The surface covered by the binder ran from a helix carrying a methionine and positively charged side chains, across a patch of proline, tyrosine and tryptophan, to an extended tail at the C-terminus. It belonged to the catalytic subunit of a bacterial molybdopterin synthase, and the binder was a minibinder of 74 residues.

The target sequence was: MRPYHQNETGDVYQIVQDAIQLDKLARQVSQPEDGAIVTFAGIVRNNTQGRRTLYLEYEGYETMALRKMSEIGATIKQKWAVNQVGIVHRLGRLEIGETSVGIVITSAHRRIAFEACHFAIDTLKKIVPIWKKEFFEDGEVWIEGDFTQLPTS

The binder started as: DPNTFRLDEDGDLAEEAIAKLPDGETLRLDPKAPKLKDGETGAPEATDEDGKEWAAKVKRVGDNLQVLLVQKVQ

None of these binders was made or tested, so every structure and binding effect is a prediction.

In the starting model, the binder's sixth strand paired with the target's tail, binder L68 and V70 making backbone hydrogen bonds to target L150 and T148. From that strand, binder L69 and Q71 reached target W131 and F147. The fourth and fifth strands covered target Y61, M64 and P129, with salt bridges to target E59, R67 and K68. Each mutant was built on, and compared with, the best design so far, which I'll call the baseline. Substitutions always refer to the binder.

The first mutant, E45->W/K57->M, scored below the starting design. Binder E45, on the fourth strand, had rested against target M64 and formed a salt bridge with R67. Binder K57, on the fifth, had paired with target E59 while lying against Y61 and W131. The mutant could not be placed reliably on the target, but neither new side chain was charged, so losing the salt bridges was a plausible cost.

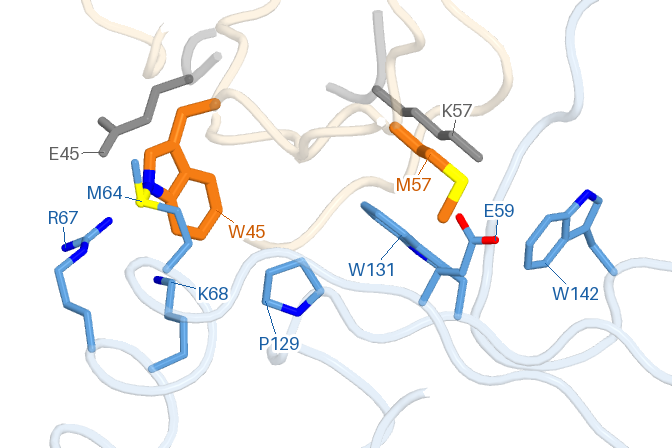
K57->M and E45->W near target E59, M64, R67 and W131, with old side chains in gray, new ones in orange and target residues in blue. Throughout, dashed lines are the polar contacts of just the one model drawn; some don't hold up in repeat predictions, and the text doesn't count them.

With N3->M/G42->M, predicted affinity decreased. Binder N3, in the N-terminal loop, had leaned on target L150, and binder G42, in the fourth strand, had just grazed target Y61. Methionine added bulk at both sites and may have been hard to accommodate, though no dependable model of the complex emerged to show it.

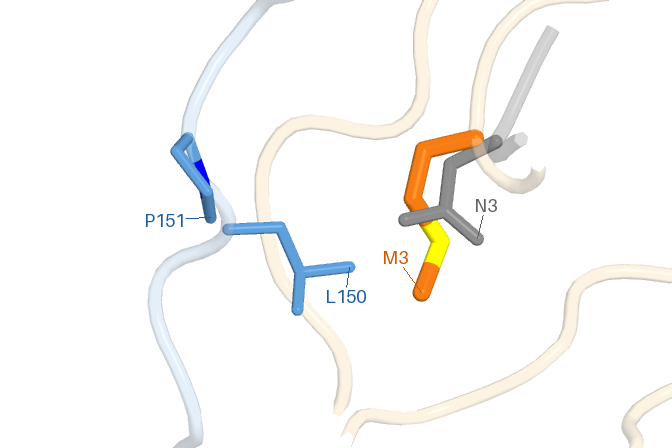
N3->M beside target L150 and P151.

For E45->L/L69->Y, the predicted effect was strongly negative. Leucine removed the charge that had paired with target R67, while tyrosine brought a ring and a hydroxyl to where binder L69 had nestled against target W131 and F147. Burying a hydroxyl without a partner is generally costly, but the mutant's placement was too uncertain to confirm that explanation.

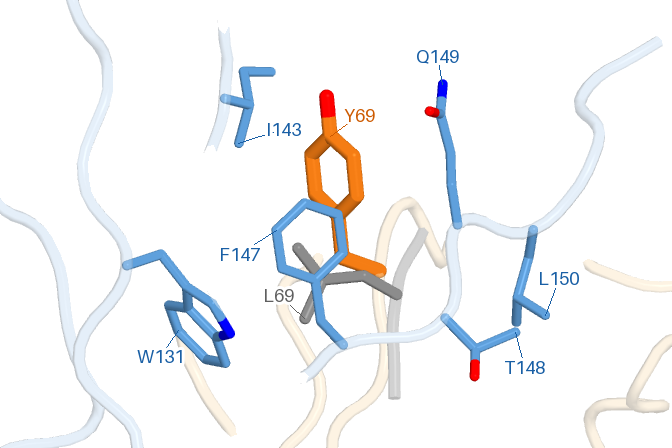
L69->Y among target W131, I143 and F147.

The modelled interaction got weaker with N3->W/L68->F. Both binder positions had met target L150, N3 through packing and L68 through a backbone hydrogen bond, which a larger side chain would not directly improve. No clear binding arrangement was found, leaving the cause unresolved.

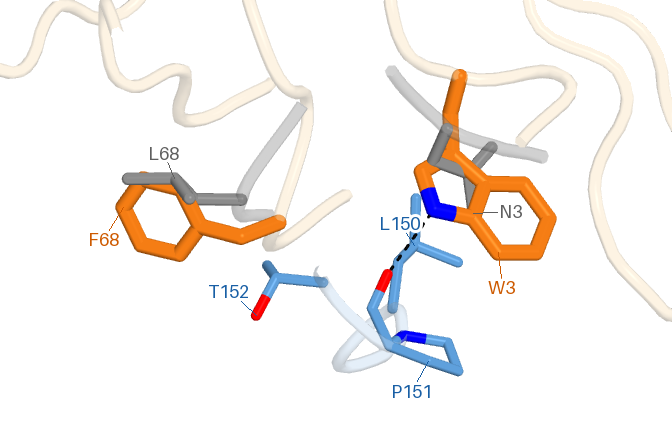
L68->F and N3->W alongside target L150, P151 and T152.

L21->M/K57->A scored far below the baseline. Binder L21, in the second strand, had only brushed target L150, whereas K57 had offered a charge to target E59 and a long hydrocarbon stem to Y61 and W131. Alanine could supply neither, making it the likelier culprit, although the substitutions were not separated and the complex was not modelled with confidence.

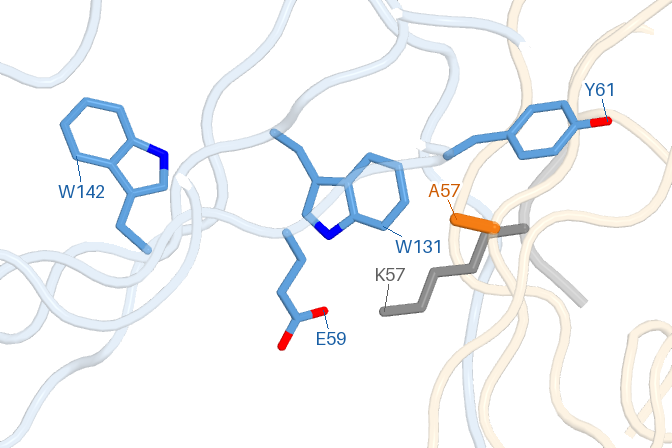
K57->A facing target E59, Y61 and W131.

Predicted affinity decreased sharply with E45->W/Q71->I. Binder Q71 had hydrogen-bonded to target W131 and the backbone of K126, while touching D146 and F147. An isoleucine side chain cannot make such bonds, and tryptophan at binder position 45 could not keep the salt bridge to target R67. Either loss could have mattered, and there was no trustworthy structure to consult.

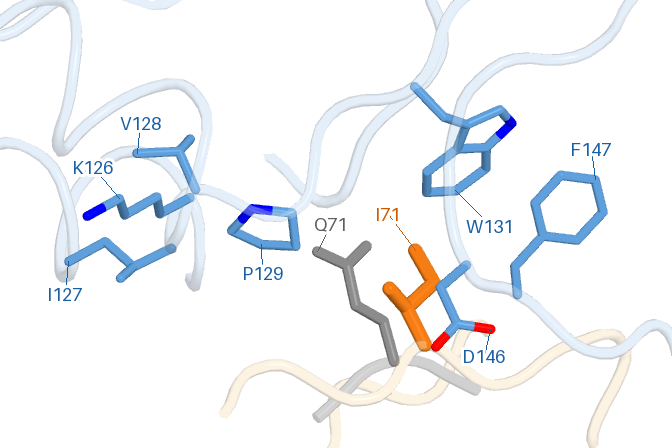
Q71->I surrounded by target K126, W131, D146 and F147.

With P44->T/V73->L, predicted affinity increased greatly. Binder V73, in the loop after the sixth strand, had touched target K68 and I127. Leucine kept the packing and backbone hydrogen bond with K68, and exchanged I127 for target M64 and P129. On the binder's fourth strand, P44 had lacked any steady contact, and threonine only skimmed target Y61. Elsewhere, binder A43 gained contact with target W131, and binder L69 with target Q149. Binder E45 lost its salt bridge, A55 lost touch with target M64, and binder K57 came near the like charge of target K133.

The longer leucine may have filled the hydrophobic patch better, and removing proline may have made the strand more regular, but the credit could not be divided. Both substitutions were carried into a new baseline.

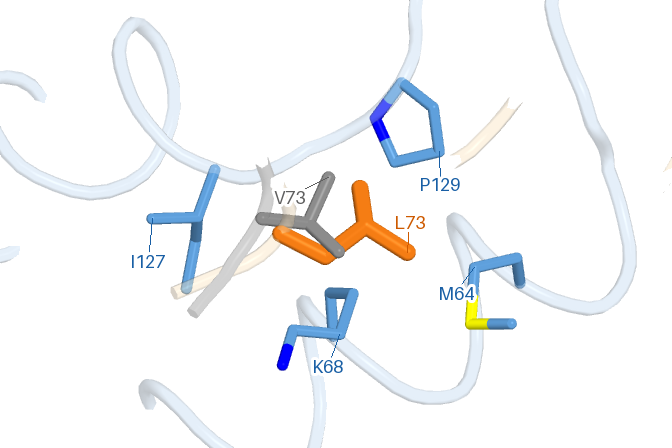
V73->L amid target M64, K68, I127 and P129.

E45->Q/L73->K made the modelled interaction much weaker. Both binder positions had been in contact with target M64. Glutamine kept roughly the shape of glutamate, but lysine brought a positive charge to a hydrophobic contact near target R67 and K68. Repulsion was a reasonable guess, though the mutant had no well-defined position on the target.

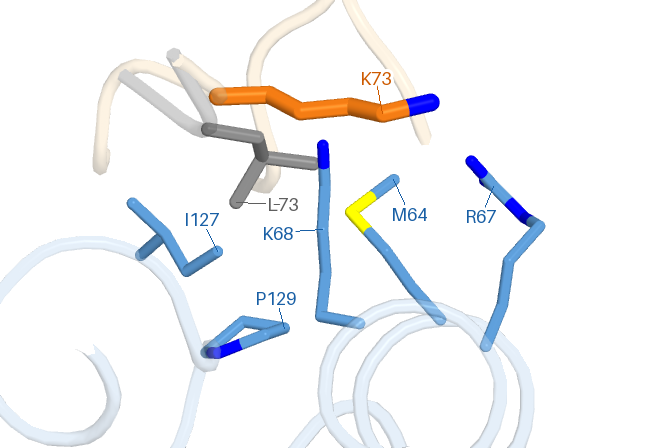
L73->K near target M64, R67, K68 and P129.

A43->Y/Q71->M had a large negative predicted effect. Tyrosine, on the fourth strand, retained alanine's contacts with target Y61 and W131 and added G60. Methionine lay against target P129, W131 and F147, but gave up the hydrogen bonds that Q71 made in this baseline to target W131 and the backbone of K126 and V128. Binder L73 also lost its backbone bond to target K68, while binder E45 regained its salt bridge. The added hydrophobic contact apparently did not compensate for the missing hydrogen bonds.

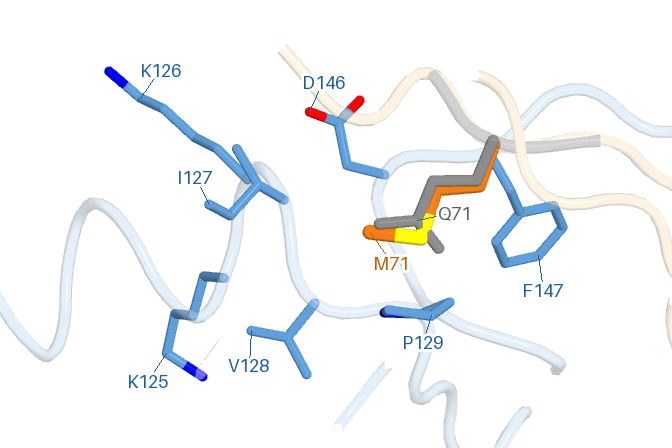
Q71->M with target K126, V128, P129 and F147.

K57->R/Q71->R scored far below the baseline. At binder position 57, arginine reproduced lysine's contacts, including the salt bridge to target E59. At 71, it bonded to the backbone of target K125 and V128 and still touched F147, but lost the bonds to K126 and W131 and the contact with D146. This suggested that the site suited glutamine's particular length and hydrogen-bonding pattern.

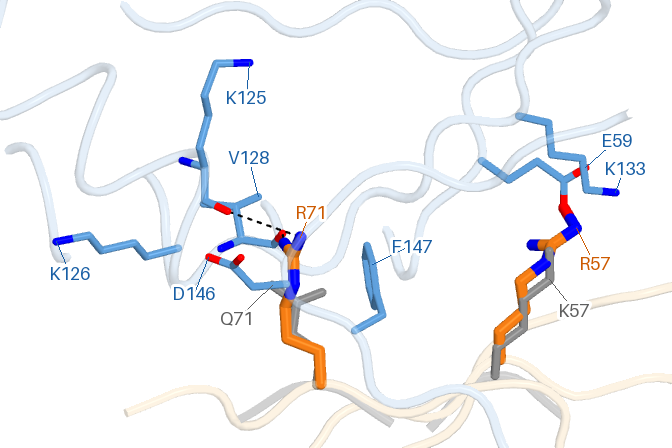
Q71->R and K57->R with target E59, K125, V128, K133 and F147.

For K57->E/V67->L, predicted affinity decreased steeply. Glutamate still lay against target W131, but the salt bridge with target E59 became a meeting of negative charges. On the sixth strand, leucine touched target L150 as valine had, while binder L69 lost contact with target Q149. Charge repulsion was the most natural reading.

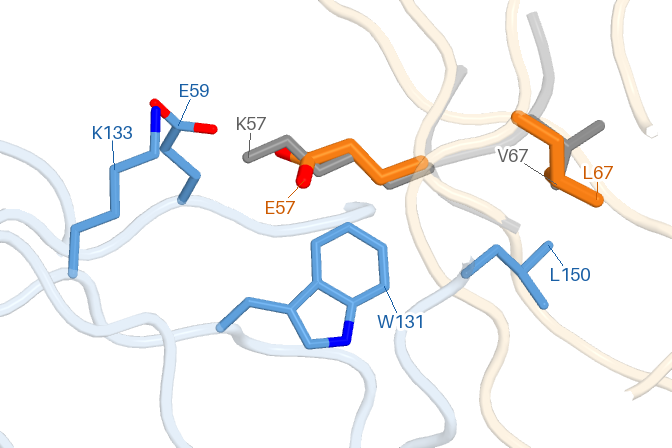
K57->E and V67->L near target E59, W131, K133 and L150.

A43->G/L68->R left predicted affinity about unchanged. Glycine surrendered alanine's packing against target Y61 and W131, keeping only a faint touch on Y61. Arginine preserved the backbone bond to target L150 and reached T152, and binder L21 settled against target L150. Gains and losses may have cancelled, or all been small. Neither substitution was kept.

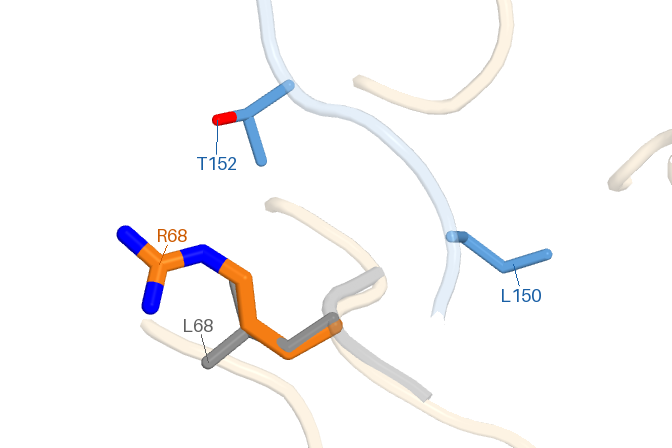
L68->R beside target L150 and T152.

The modelled interaction became far weaker with A55->S/V70->A. Binder A55, on the fifth strand, had sat against target P129, a nonpolar neighbor for a new hydroxyl. Binder V70 had paired its backbone with target T148, and alanine favors a strand less than valine does. Both explanations remained conjecture, since the mutant could not be positioned with any certainty.

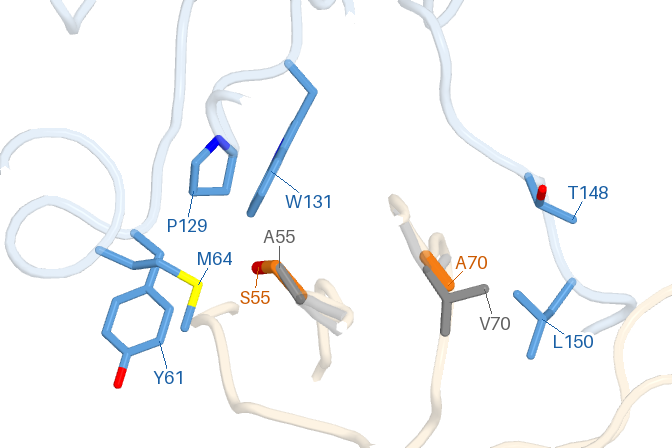
V70->A and A55->S with target P129, W131, T148 and L150.

D1->N/K72->N scored about level with the baseline and was not carried forward. At the binder's N-terminus, D1 had rested on target S153 and hydrogen-bonded to its backbone, whereas asparagine hardly reached it. Binder position 72, ending the sixth strand, only grazed target K126 and I127 before and after. The contact between the chain ends seemed to contribute little.

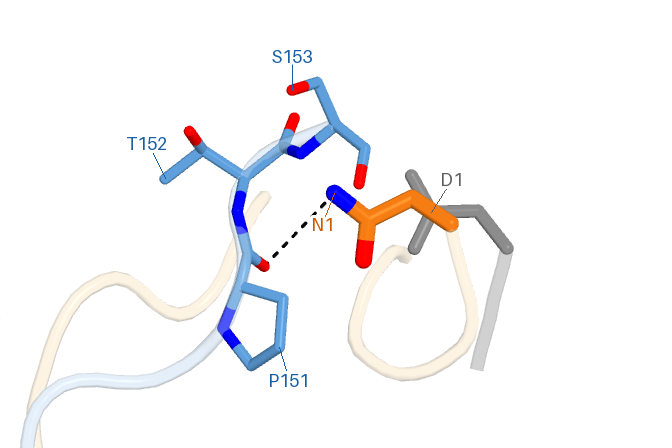
D1->N next to target P151, T152 and S153.

For E45->L/L69->F, the predicted effect was positive. Phenylalanine kept leucine's contacts with target W131 and F147 and traded Q149 for the hydrophobic I143. Leucine at binder position 45 only brushed target Y61 and M64, where glutamate had pressed against M64. Binder V70 gained contact with target L150, and binder K57 was no longer close to target K133.

A ring fitting among aromatic and aliphatic neighbors was a plausible source of the gain, though it was not tested alone. The earlier pairing of E45->L with tyrosine at 69 had fared very poorly, hinting that the hydroxyl was unwelcome, but that was on a different baseline. E45->L and L69->F both joined the baseline.

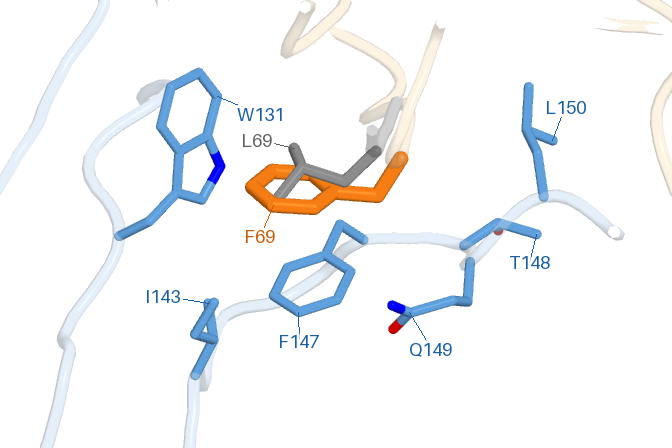
L69->F among target W131, I143, F147 and Q149.

F69->A/L73->I brought a large decrease in predicted affinity. Alanine reached only target F147, abandoning W131 and I143. Isoleucine still met target M64 and P129 and kept the backbone bond to K68, but no longer packed against that residue. The space vacated by the ring probably accounted for much of the loss.

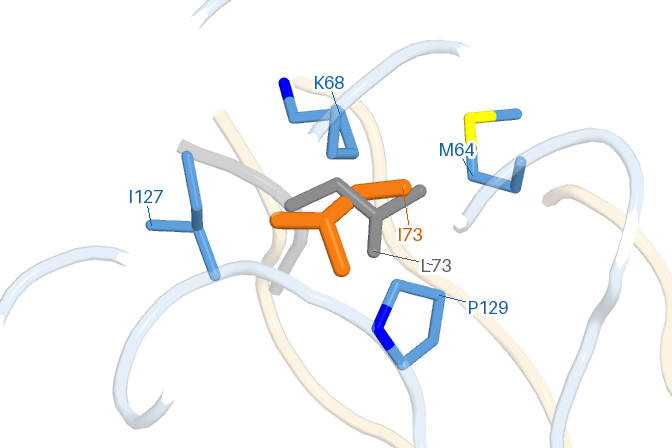
L73->I amid target M64, K68, I127 and P129.

F69->L/L73->V, which restored the starting residues at both positions, scored below the baseline. Leucine touched target Q149 in place of I143, and binder V70 lost contact with target L150. Valine at 73 kept the same partners as leucine. The contacts therefore pointed to position 69, although a looser fit by the shorter valine could not be excluded.

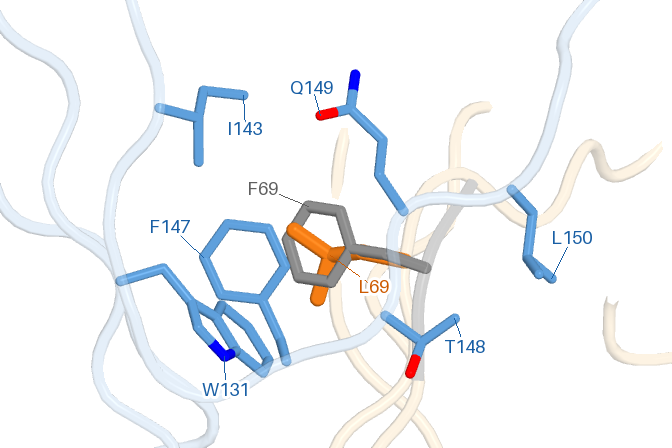
F69->L with target W131, I143, F147 and Q149.

With L45->F/L73->Y, the modelled interaction got much weaker. Binder L45 had been at the fringe of target Y61 and M64, and binder L73 had fitted against target M64, K68 and P129. The new rings may have crowded the area around M64, but no reliable arrangement was obtained to check this.

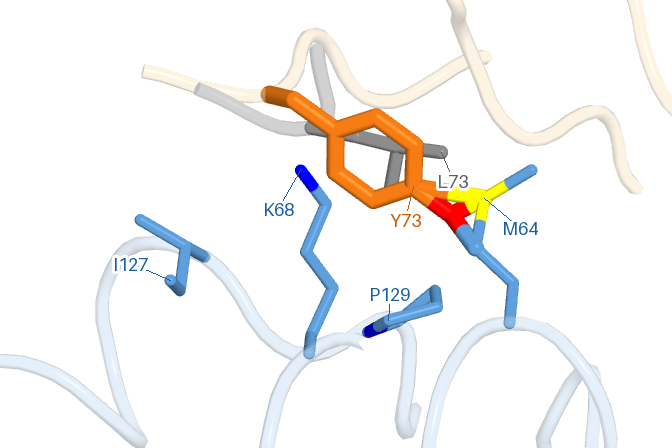
L73->Y near target M64, K68, I127 and P129.

The best design overall carried P44->T/E45->L/L69->F/V73->L. It scored far above the start, and its interface was predicted with confidence.

Its sequence was: DPNTFRLDEDGDLAEEAIAKLPDGETLRLDPKAPKLKDGETGATLATDEDGKEWAAKVKRVGDNLQVLFVQKLQ

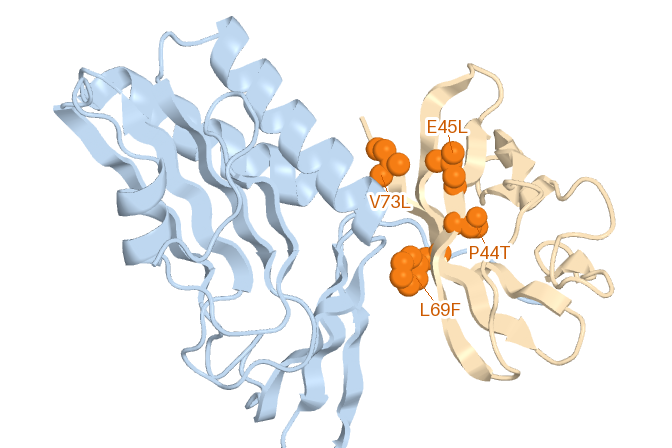
The whole final complex, with the target in pale blue, the binder in pale orange and the side chains that differ from the start as orange spheres.

So what did this target want from a binder? The predictions favored a strand paired with the target's tail through the backbone of binder positions 68 and 70, with well-fitted side chains alongside. These were phenylalanine at 69 against target W131, I143 and F147, glutamine at 71 bonding to target W131 and the backbone of K126 and V128, and leucine at 73 against target M64, K68 and P129. On the neighboring strand, they favored a small nonpolar residue at binder position 55 and a positive one at 57, opposite target E59. Binder T44 and L45 accompanied the gains with little direct contact, and the substitutions at 1 and 72, like glycine at 43 with arginine at 68, were tolerated.

The predictions went against mutants that removed or reversed the charge at binder position 57, replaced the glutamine at 71, put alanine or tyrosine at 69, put lysine or tyrosine at 73, or placed an aromatic ring at 45. Because the substitutions always came in pairs, each of these single-position preferences remained an inference.